# Reading a minibinder interface on an IPT/TIG domain-containing protein

The surface this binder covers combines a stretch of strand, two neighbouring loops and one face of a helix, with exposed valines, aromatic rings and backbone groups. It belongs to an IPT/TIG domain-containing protein from Desulfovibrionales.

Target sequence: MRPKIRTGYPVTIHGQAFTKVGIVCDASAYDTRSTVEVVYVDAAFKARRTIVAWRGDRFEWSEPSYPGVNVENDPDYELYVTTVKNGRY

Starting binder, 67 residues in three helices: SPEDKLFGPDRTKLSKDQLRRIRDFYRFARDTSVADARRRGTSSPEQRAYIANLERIIRIADELIAA

Modelled complex:
Amino acid sequence: MRPKIRTGYPVTIHGQAFTKVGIVCDASAYDTRSTVEVVYVDAAFKARRTIVAWRGDRFEWSEPSYPGVNVENDPDYELYVTTVKNGRY
Amino acid sequence: SPEDKLFGPDRTKLSKDQLRRIRDFYRFARDTSVADARRRGTSSPEQRAYIANLERIIRIADELIAA
Repeated sequence: MRPKIRTGYPVTIHGQAFTKVGIVCDASAYDTRSTVEVVYVDAAFKARRTIVAWRGDRFEWSEPSYPGVNVENDPDYELYVTTVKNGRY
Repeated sequence: SPEDKLFGPDRTKLSKDQLRRIRDFYRFARDTSVADARRRGTSSPEQRAYIANLERIIRIADELIAA
């Protein structure tokens, strides 16, 4: 069963290397393509936005070899920070 | 610093509730990654660095809560 997902929700992202946790910043394609855009921090603690897909049992990187776009000075990172401080977890 | 982007430039403006939320989110991320390493039976240097950074944020939040 595909989970319900909204902006501000945490997701665990699975891939070839290791899992990361991120915050959904855009769910507009979720109903049609089962994908969301997620902000996460990488191993160097840099904020990135990437696309993840529901694969029937878990969310996976849509492009496993591509870590995403740097968003450290972007409203999507501000959404991440605000959600972590004040969001529902 | 990356910490300043998360905690803000004036850490005294964070409430105890905000600090607990930061800590709890980073505990969840840390615990998820640790469980993943256990399921795989190994961890890479990159995963260990990721976990160490999460643990550092948890420690900073805990110190601010205790102050």

All structures and outcomes here come from computation, and none from experiment. Each trial modifies the parent, meaning the best design so far. Substituted residues are always the binder's, and the partners they touch are the target's.

## Trial 1: Q18N and Q47E

Gln18 hydrogen-bonds to target Asn86, and Gln47 rests on Phe18. In simulations, the variant binds about as favorably as the parent, which stays. Both contacts survive, while Asn18 and Glu47 add backbone hydrogen bonds to Lys85 and Thr19, respectively. Losses elsewhere, including binder Asp36's bond to Thr19, may offset them.

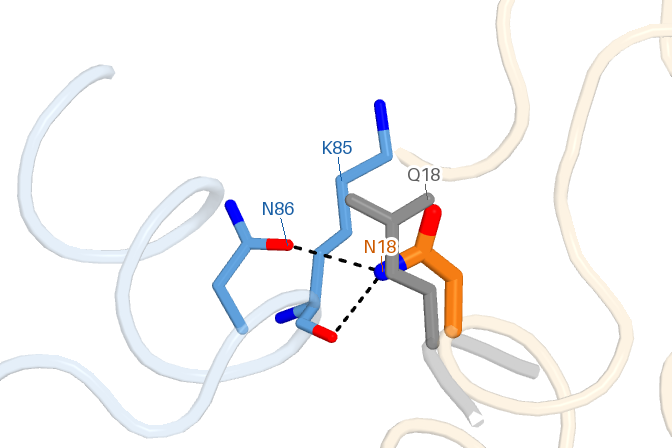
Q18N beside target Lys85 and Asn86, with the old side chain gray, the new one orange and target residues blue. The close-ups each come from a single predicted structure, whose polar contacts are dashed; the description keeps to bonds found in a majority of the models.

## Trial 2: K5L and F28K

Lys5 forms a salt bridge with target Glu72 and lies against Tyr77; Phe28 covers Val21. Together, these substitutions are predicted to impair binding severely. Leu5 keeps Tyr77 but cannot pair with an acid, and Lys28 finds no stable partner. Either loss could be responsible.

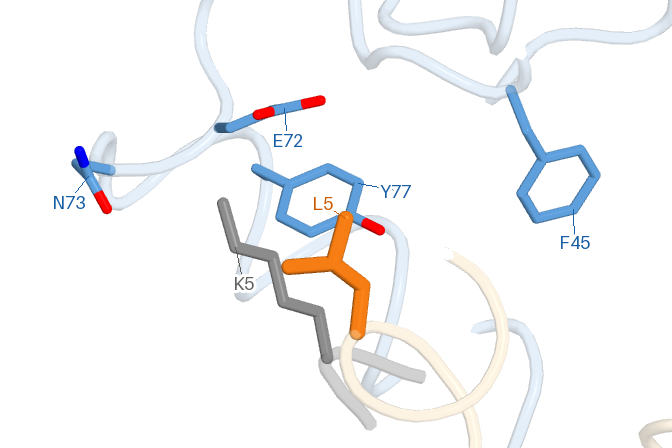
K5L near target Glu72 and Tyr77.

## Trial 3: K5Y, S33V and R39A

Lys5 again starts on target Glu72 and Tyr77, while Ser33 grazes Phe18 and Thr19, and Arg39 grazes His14. The trio likely makes a looser binder. Tyr5 lies against Val71 and Tyr77, Val33 remains marginal, and Ala39 loses touch. The extra packing may not repay the missing salt bridge.

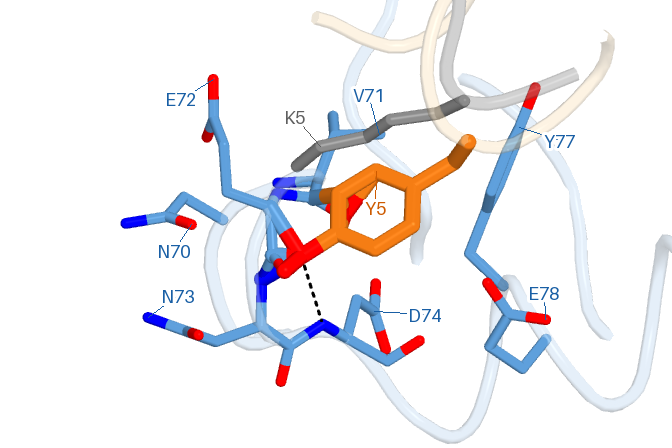
K5Y near target Val71, Glu72 and Tyr77.

## Trial 4: K5Q and I22L

Besides changing Lys5, the partner of target Glu72, this alters Ile22, which sits against Val84 and Lys85. Predicted binding is much weaker, and the complex cannot be modelled reliably. Glutamine lacks the charge and leucine branches differently, so either could disturb the fit against the target.

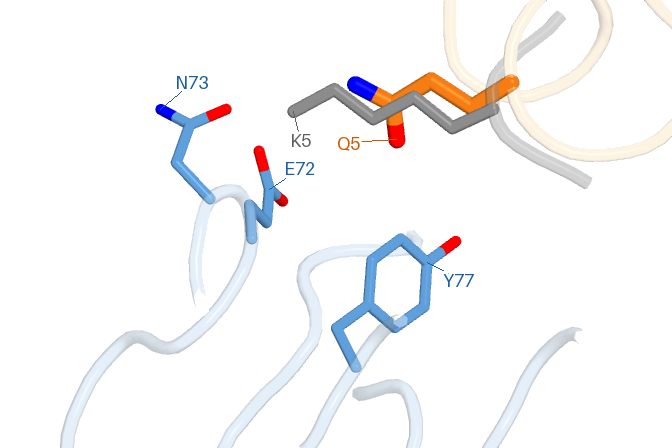
K5Q overlaid on the parent's pose, near target Glu72 and Tyr77.

## Trial 5: A49R and L54A

In helix 3, Ala49 only brushes target Ala43, and Leu54 has no lasting target contact. The pair is computed to enhance affinity and becomes the parent. Arg49 still only brushes Ala43 and Ala54 stays clear of the target, so the contacts do not explain the gain.

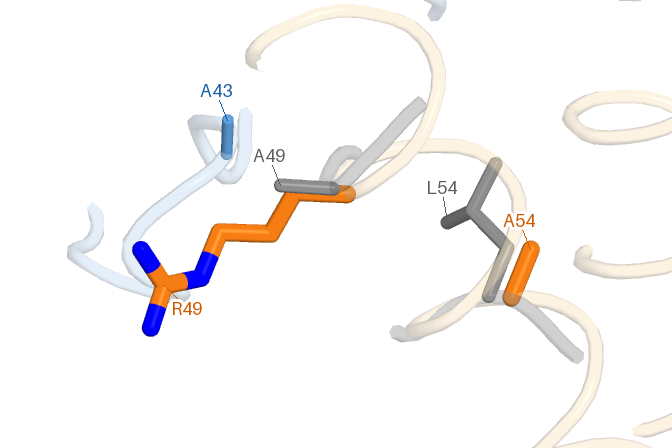
A49R and L54A, with target Ala43.

## Trial 6: E3K and L6F

In helix 1, Glu3 skims target Phe45 and Leu6 sits on Val84. The modelled variant binds far more loosely. Lys3 loses contact, and Phe6 trades the Val84 packing for a backbone hydrogen bond to Tyr77. Binder Arg21 also leaves Lys85 and Asn86, suggesting that the ring may fit poorly against this helix.

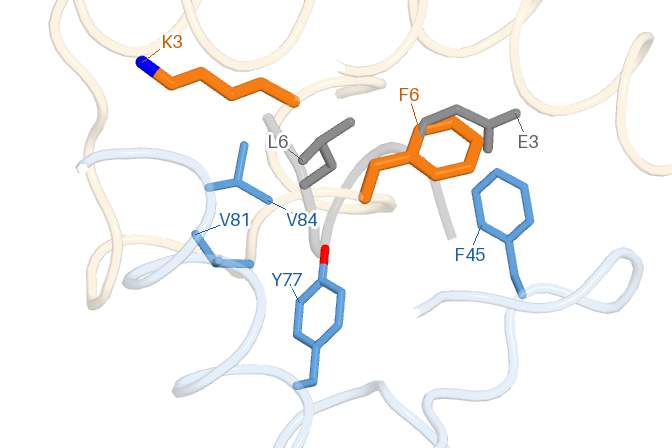
L6F and E3K near target Phe45, Tyr77 and Val84.

## Trial 7: I22W, F28Y and Y50M

Ile22 touches the target helix and Phe28 touches Val21. Tyr50 lies across Phe18, Lys20 and Ala43, and hydrogen-bonds to Val21's backbone. In simulations, this variant binds far less favorably, with no dependable pose. Tryptophan may crowd position 22, and methionine lacks Tyr50's ring and hydroxyl, but the effects cannot be separated.

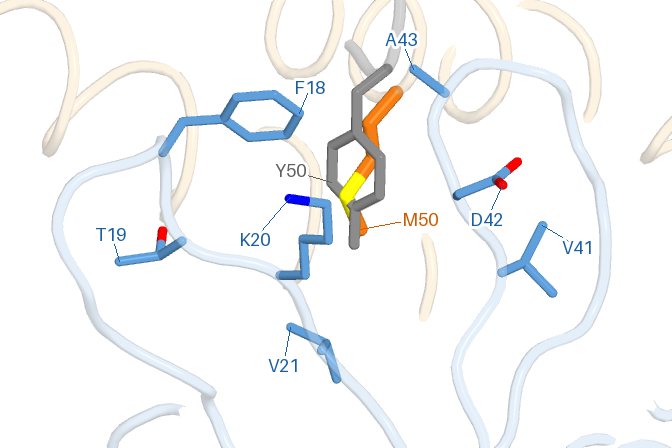
Y50M overlaid on the parent's pose, near target Phe18, Lys20, Val21 and Ala43.

## Trial 8: L14I, Y26N and N53L

Leu14 grazes target Lys85, Tyr26 hydrogen-bonds to Tyr80, and Asn53 bonds to Ala43's backbone. These substitutions are expected to impair binding badly. Ile14 remains peripheral, Asn26 loses the target, and Leu53 rests on Ala43 and Phe45. Removing an aromatic ring and a backbone hydrogen bond probably outweighs that packing.

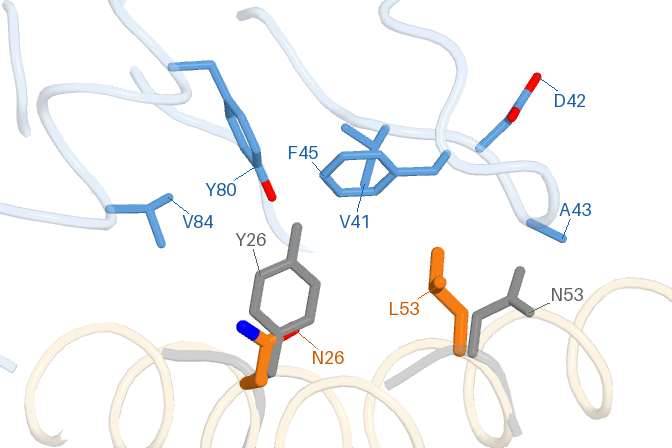
N53L and Y26N near target Ala43, Phe45 and Tyr80.

## Trial 9: D36Q, Y50F and I57W

Asp36 bonds to target Thr19's backbone, Tyr50 bonds to Val21's, and Ile57 leans on Phe45. The combination likely yields a much looser binder, and its placement is uncertain. Phenylalanine keeps the ring but drops the hydroxyl, which may matter, although the larger residues at 36 and 57 are also suspects.

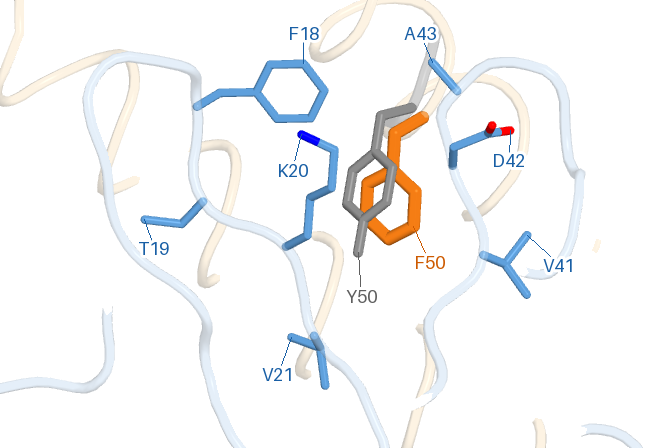
Y50F overlaid on the parent's pose, near target Phe18, Lys20, Val21 and Ala43.

## Trial 10: P2I, Y26F and D62E

Pro2 touches target Phe45, Tyr26 hydrogen-bonds to Tyr80, and Asp62 has no stable partner. Predicted binding is stronger, and all three substitutions carry forward. Ile2 and Phe26 both lie against Phe45, while Glu62 stays off the interface. Binder Lys5 also gains a salt bridge with Glu78 and contact with Val81. Nonpolar cover for Phe45 plausibly helps, and the Tyr80 bond appears dispensable.

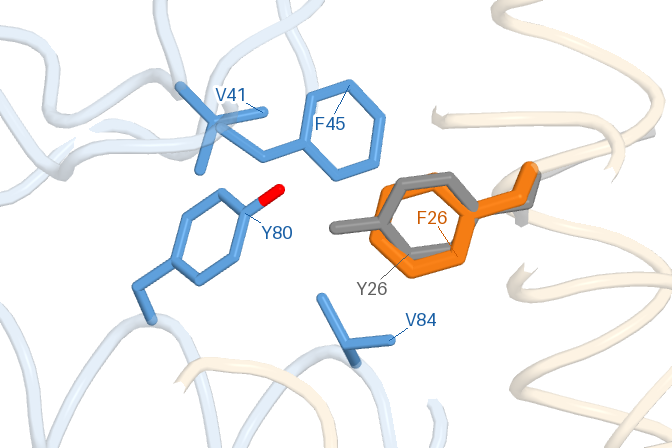
Y26F among target Val41, Phe45, Tyr80 and Val84.

## Trial 11: L19A and S44A

Leu19 has no persistent target contact, and loop residue Ser44 skims target Phe18. The pair is computed to raise affinity and joins the parent. Neither alanine holds a target contact, but binder Leu6 and Gln18 gain contacts with Lys85, and Arg40 bonds to Gly15's backbone. The benefit may be indirect, through how the helices settle.

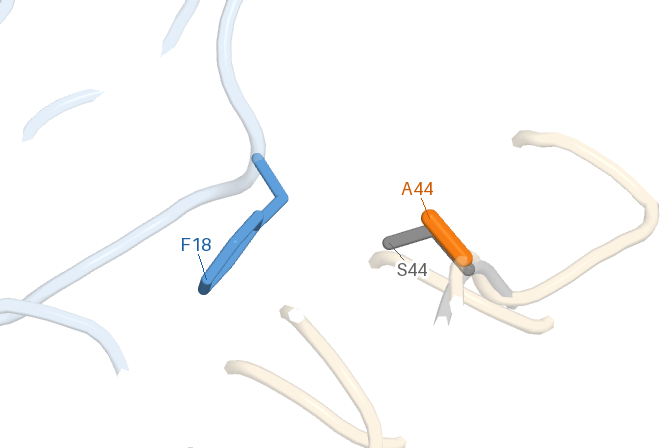
S44A beside target Phe18.

## Trial 12: R40K, Y50L and N53A

Arg40 hydrogen-bonds to the backbone of target Gly15, Gln16 and Ala17. Tyr50 and Asn53 bond to the backbone at Val21 and Ala43, and both touch Phe45. The modelled variant binds much more loosely. All these bonds vanish: Lys40 merely grazes the loop, Leu50 retains only Lys20 and Ala43, and Ala53 only Phe45. Lysine keeps the charge, but probably cannot match arginine's spread of hydrogen-bond donors.

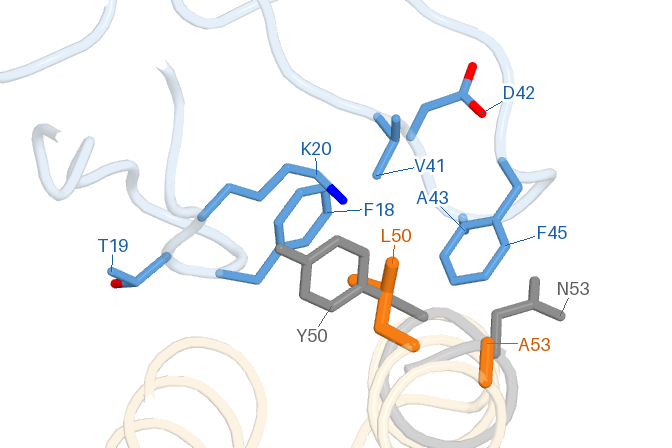
Y50L and N53A near target Lys20, Ala43 and Phe45.

## Trial 13: L14G and F25V

Leu14 brushes target Lys85, while Phe25 nestles among Val21, Ile23, Tyr80 and Val84. In simulations, the variant binds far less favorably and has no trustworthy pose. Valine is probably too short to span this hydrophobic patch between strand and helix, and glycine may also loosen the binder's loop.

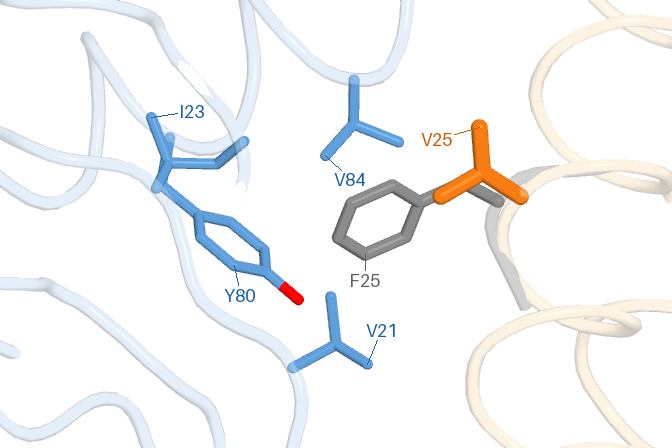
F25V overlaid on the parent's pose, among target Val21, Ile23, Tyr80 and Val84.

## Trial 14: I22N, A29K and N53R

Ile22 rests on target Lys85 and Ala29 on Val21, while Asn53 bonds to Ala43's backbone and touches Phe45. These substitutions are predicted to impair binding heavily, leaving the pose unresolved. Asparagine removes a nonpolar contact, and two long, charged side chains may not fit where compact ones sat.

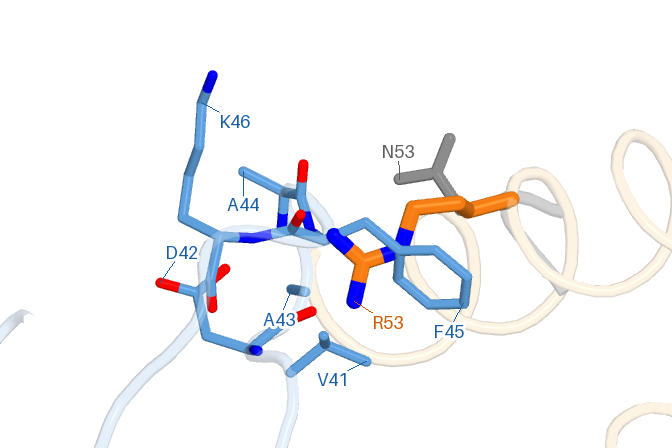
N53R overlaid on the parent's pose, near target Ala43 and Phe45.

## Trial 15: L6D and Y50E

Leu6 touches target Val84 and makes a backbone hydrogen bond with Lys85. Tyr50 spans Phe18, Lys20, Val41, Ala43 and Phe45 while bonding to Val21. The pair likely makes a far looser binder, with no reliable placement. Burying carboxylates against largely nonpolar surfaces would be costly at either site.

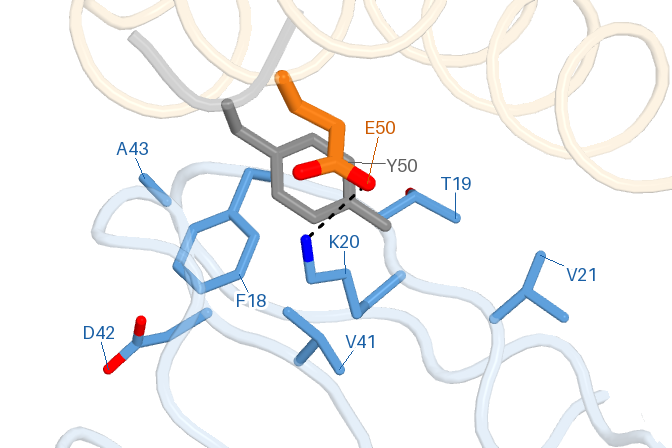
Y50E near target Phe18, Lys20, Val41 and Ala43.

## Trial 16: R21S and I22H

Arg21 lies along target Lys85 and Asn86, and Ile22 also touches Lys85. Predicted binding is much weaker. Neither replacement keeps a stable contact, the binder shifts, and its Leu6 loses Val84 and Lys85. The original pair probably helps seat the binder against the end of the target helix.

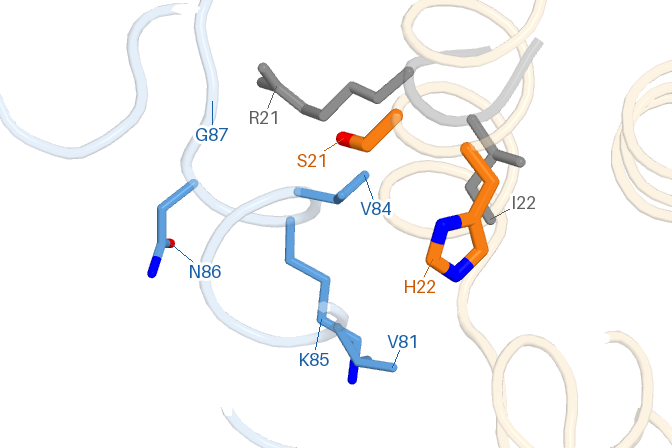
R21S and I22H near target Val84, Lys85 and Asn86.

## What this target wants from a binder

The best design comes from trial 11 and carries P2I, L19A, Y26F, S44A, A49R, L54A and D62E. It is predicted to bind far better than the starting design, with a confidently modelled interface.

Final sequence: SIEDKLFGPDRTKLSKDQARRIRDFFRFARDTSVADARRRGTSAPEQRRYIANAERIIRIAEELIAA

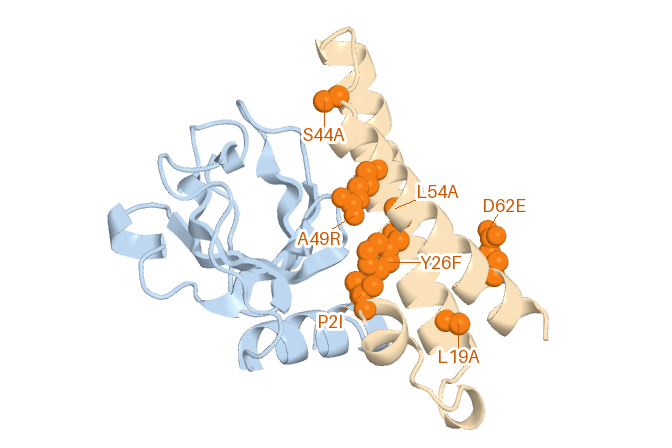
The final complex, with the target pale blue, the binder pale orange and side chains that differ from the start as orange spheres.

Substitutions always came in groups, so individual preferences are inferences. The predictions favor a hydrophobic center: binder Phe25 between the target's strand and helix, Phe28 and a small Ala29 over target Val21, and binder Ile2, Phe26 and Ile57 around target Phe45. Along the target helix, they favor aliphatic Leu6 and Ile22, a long Arg21, and a positive Lys5 within reach of target Glu72 or Glu78.

The target's exposed backbone appears to want well-placed hydrogen-bonding partners, supplied by binder Asp36, Arg40, Tyr50 and Asn53. Tyr50 offers both a broad ring and a hydroxyl, and every variant replacing it fares much worse, as does every variant replacing Ile22 or Asn53.

The predictions argue against putting charges on the nonpolar patches, shrinking the central aromatics, or trading backbone hydrogen bonds for packing alone. They leave more room for change at the rim and away from the interface.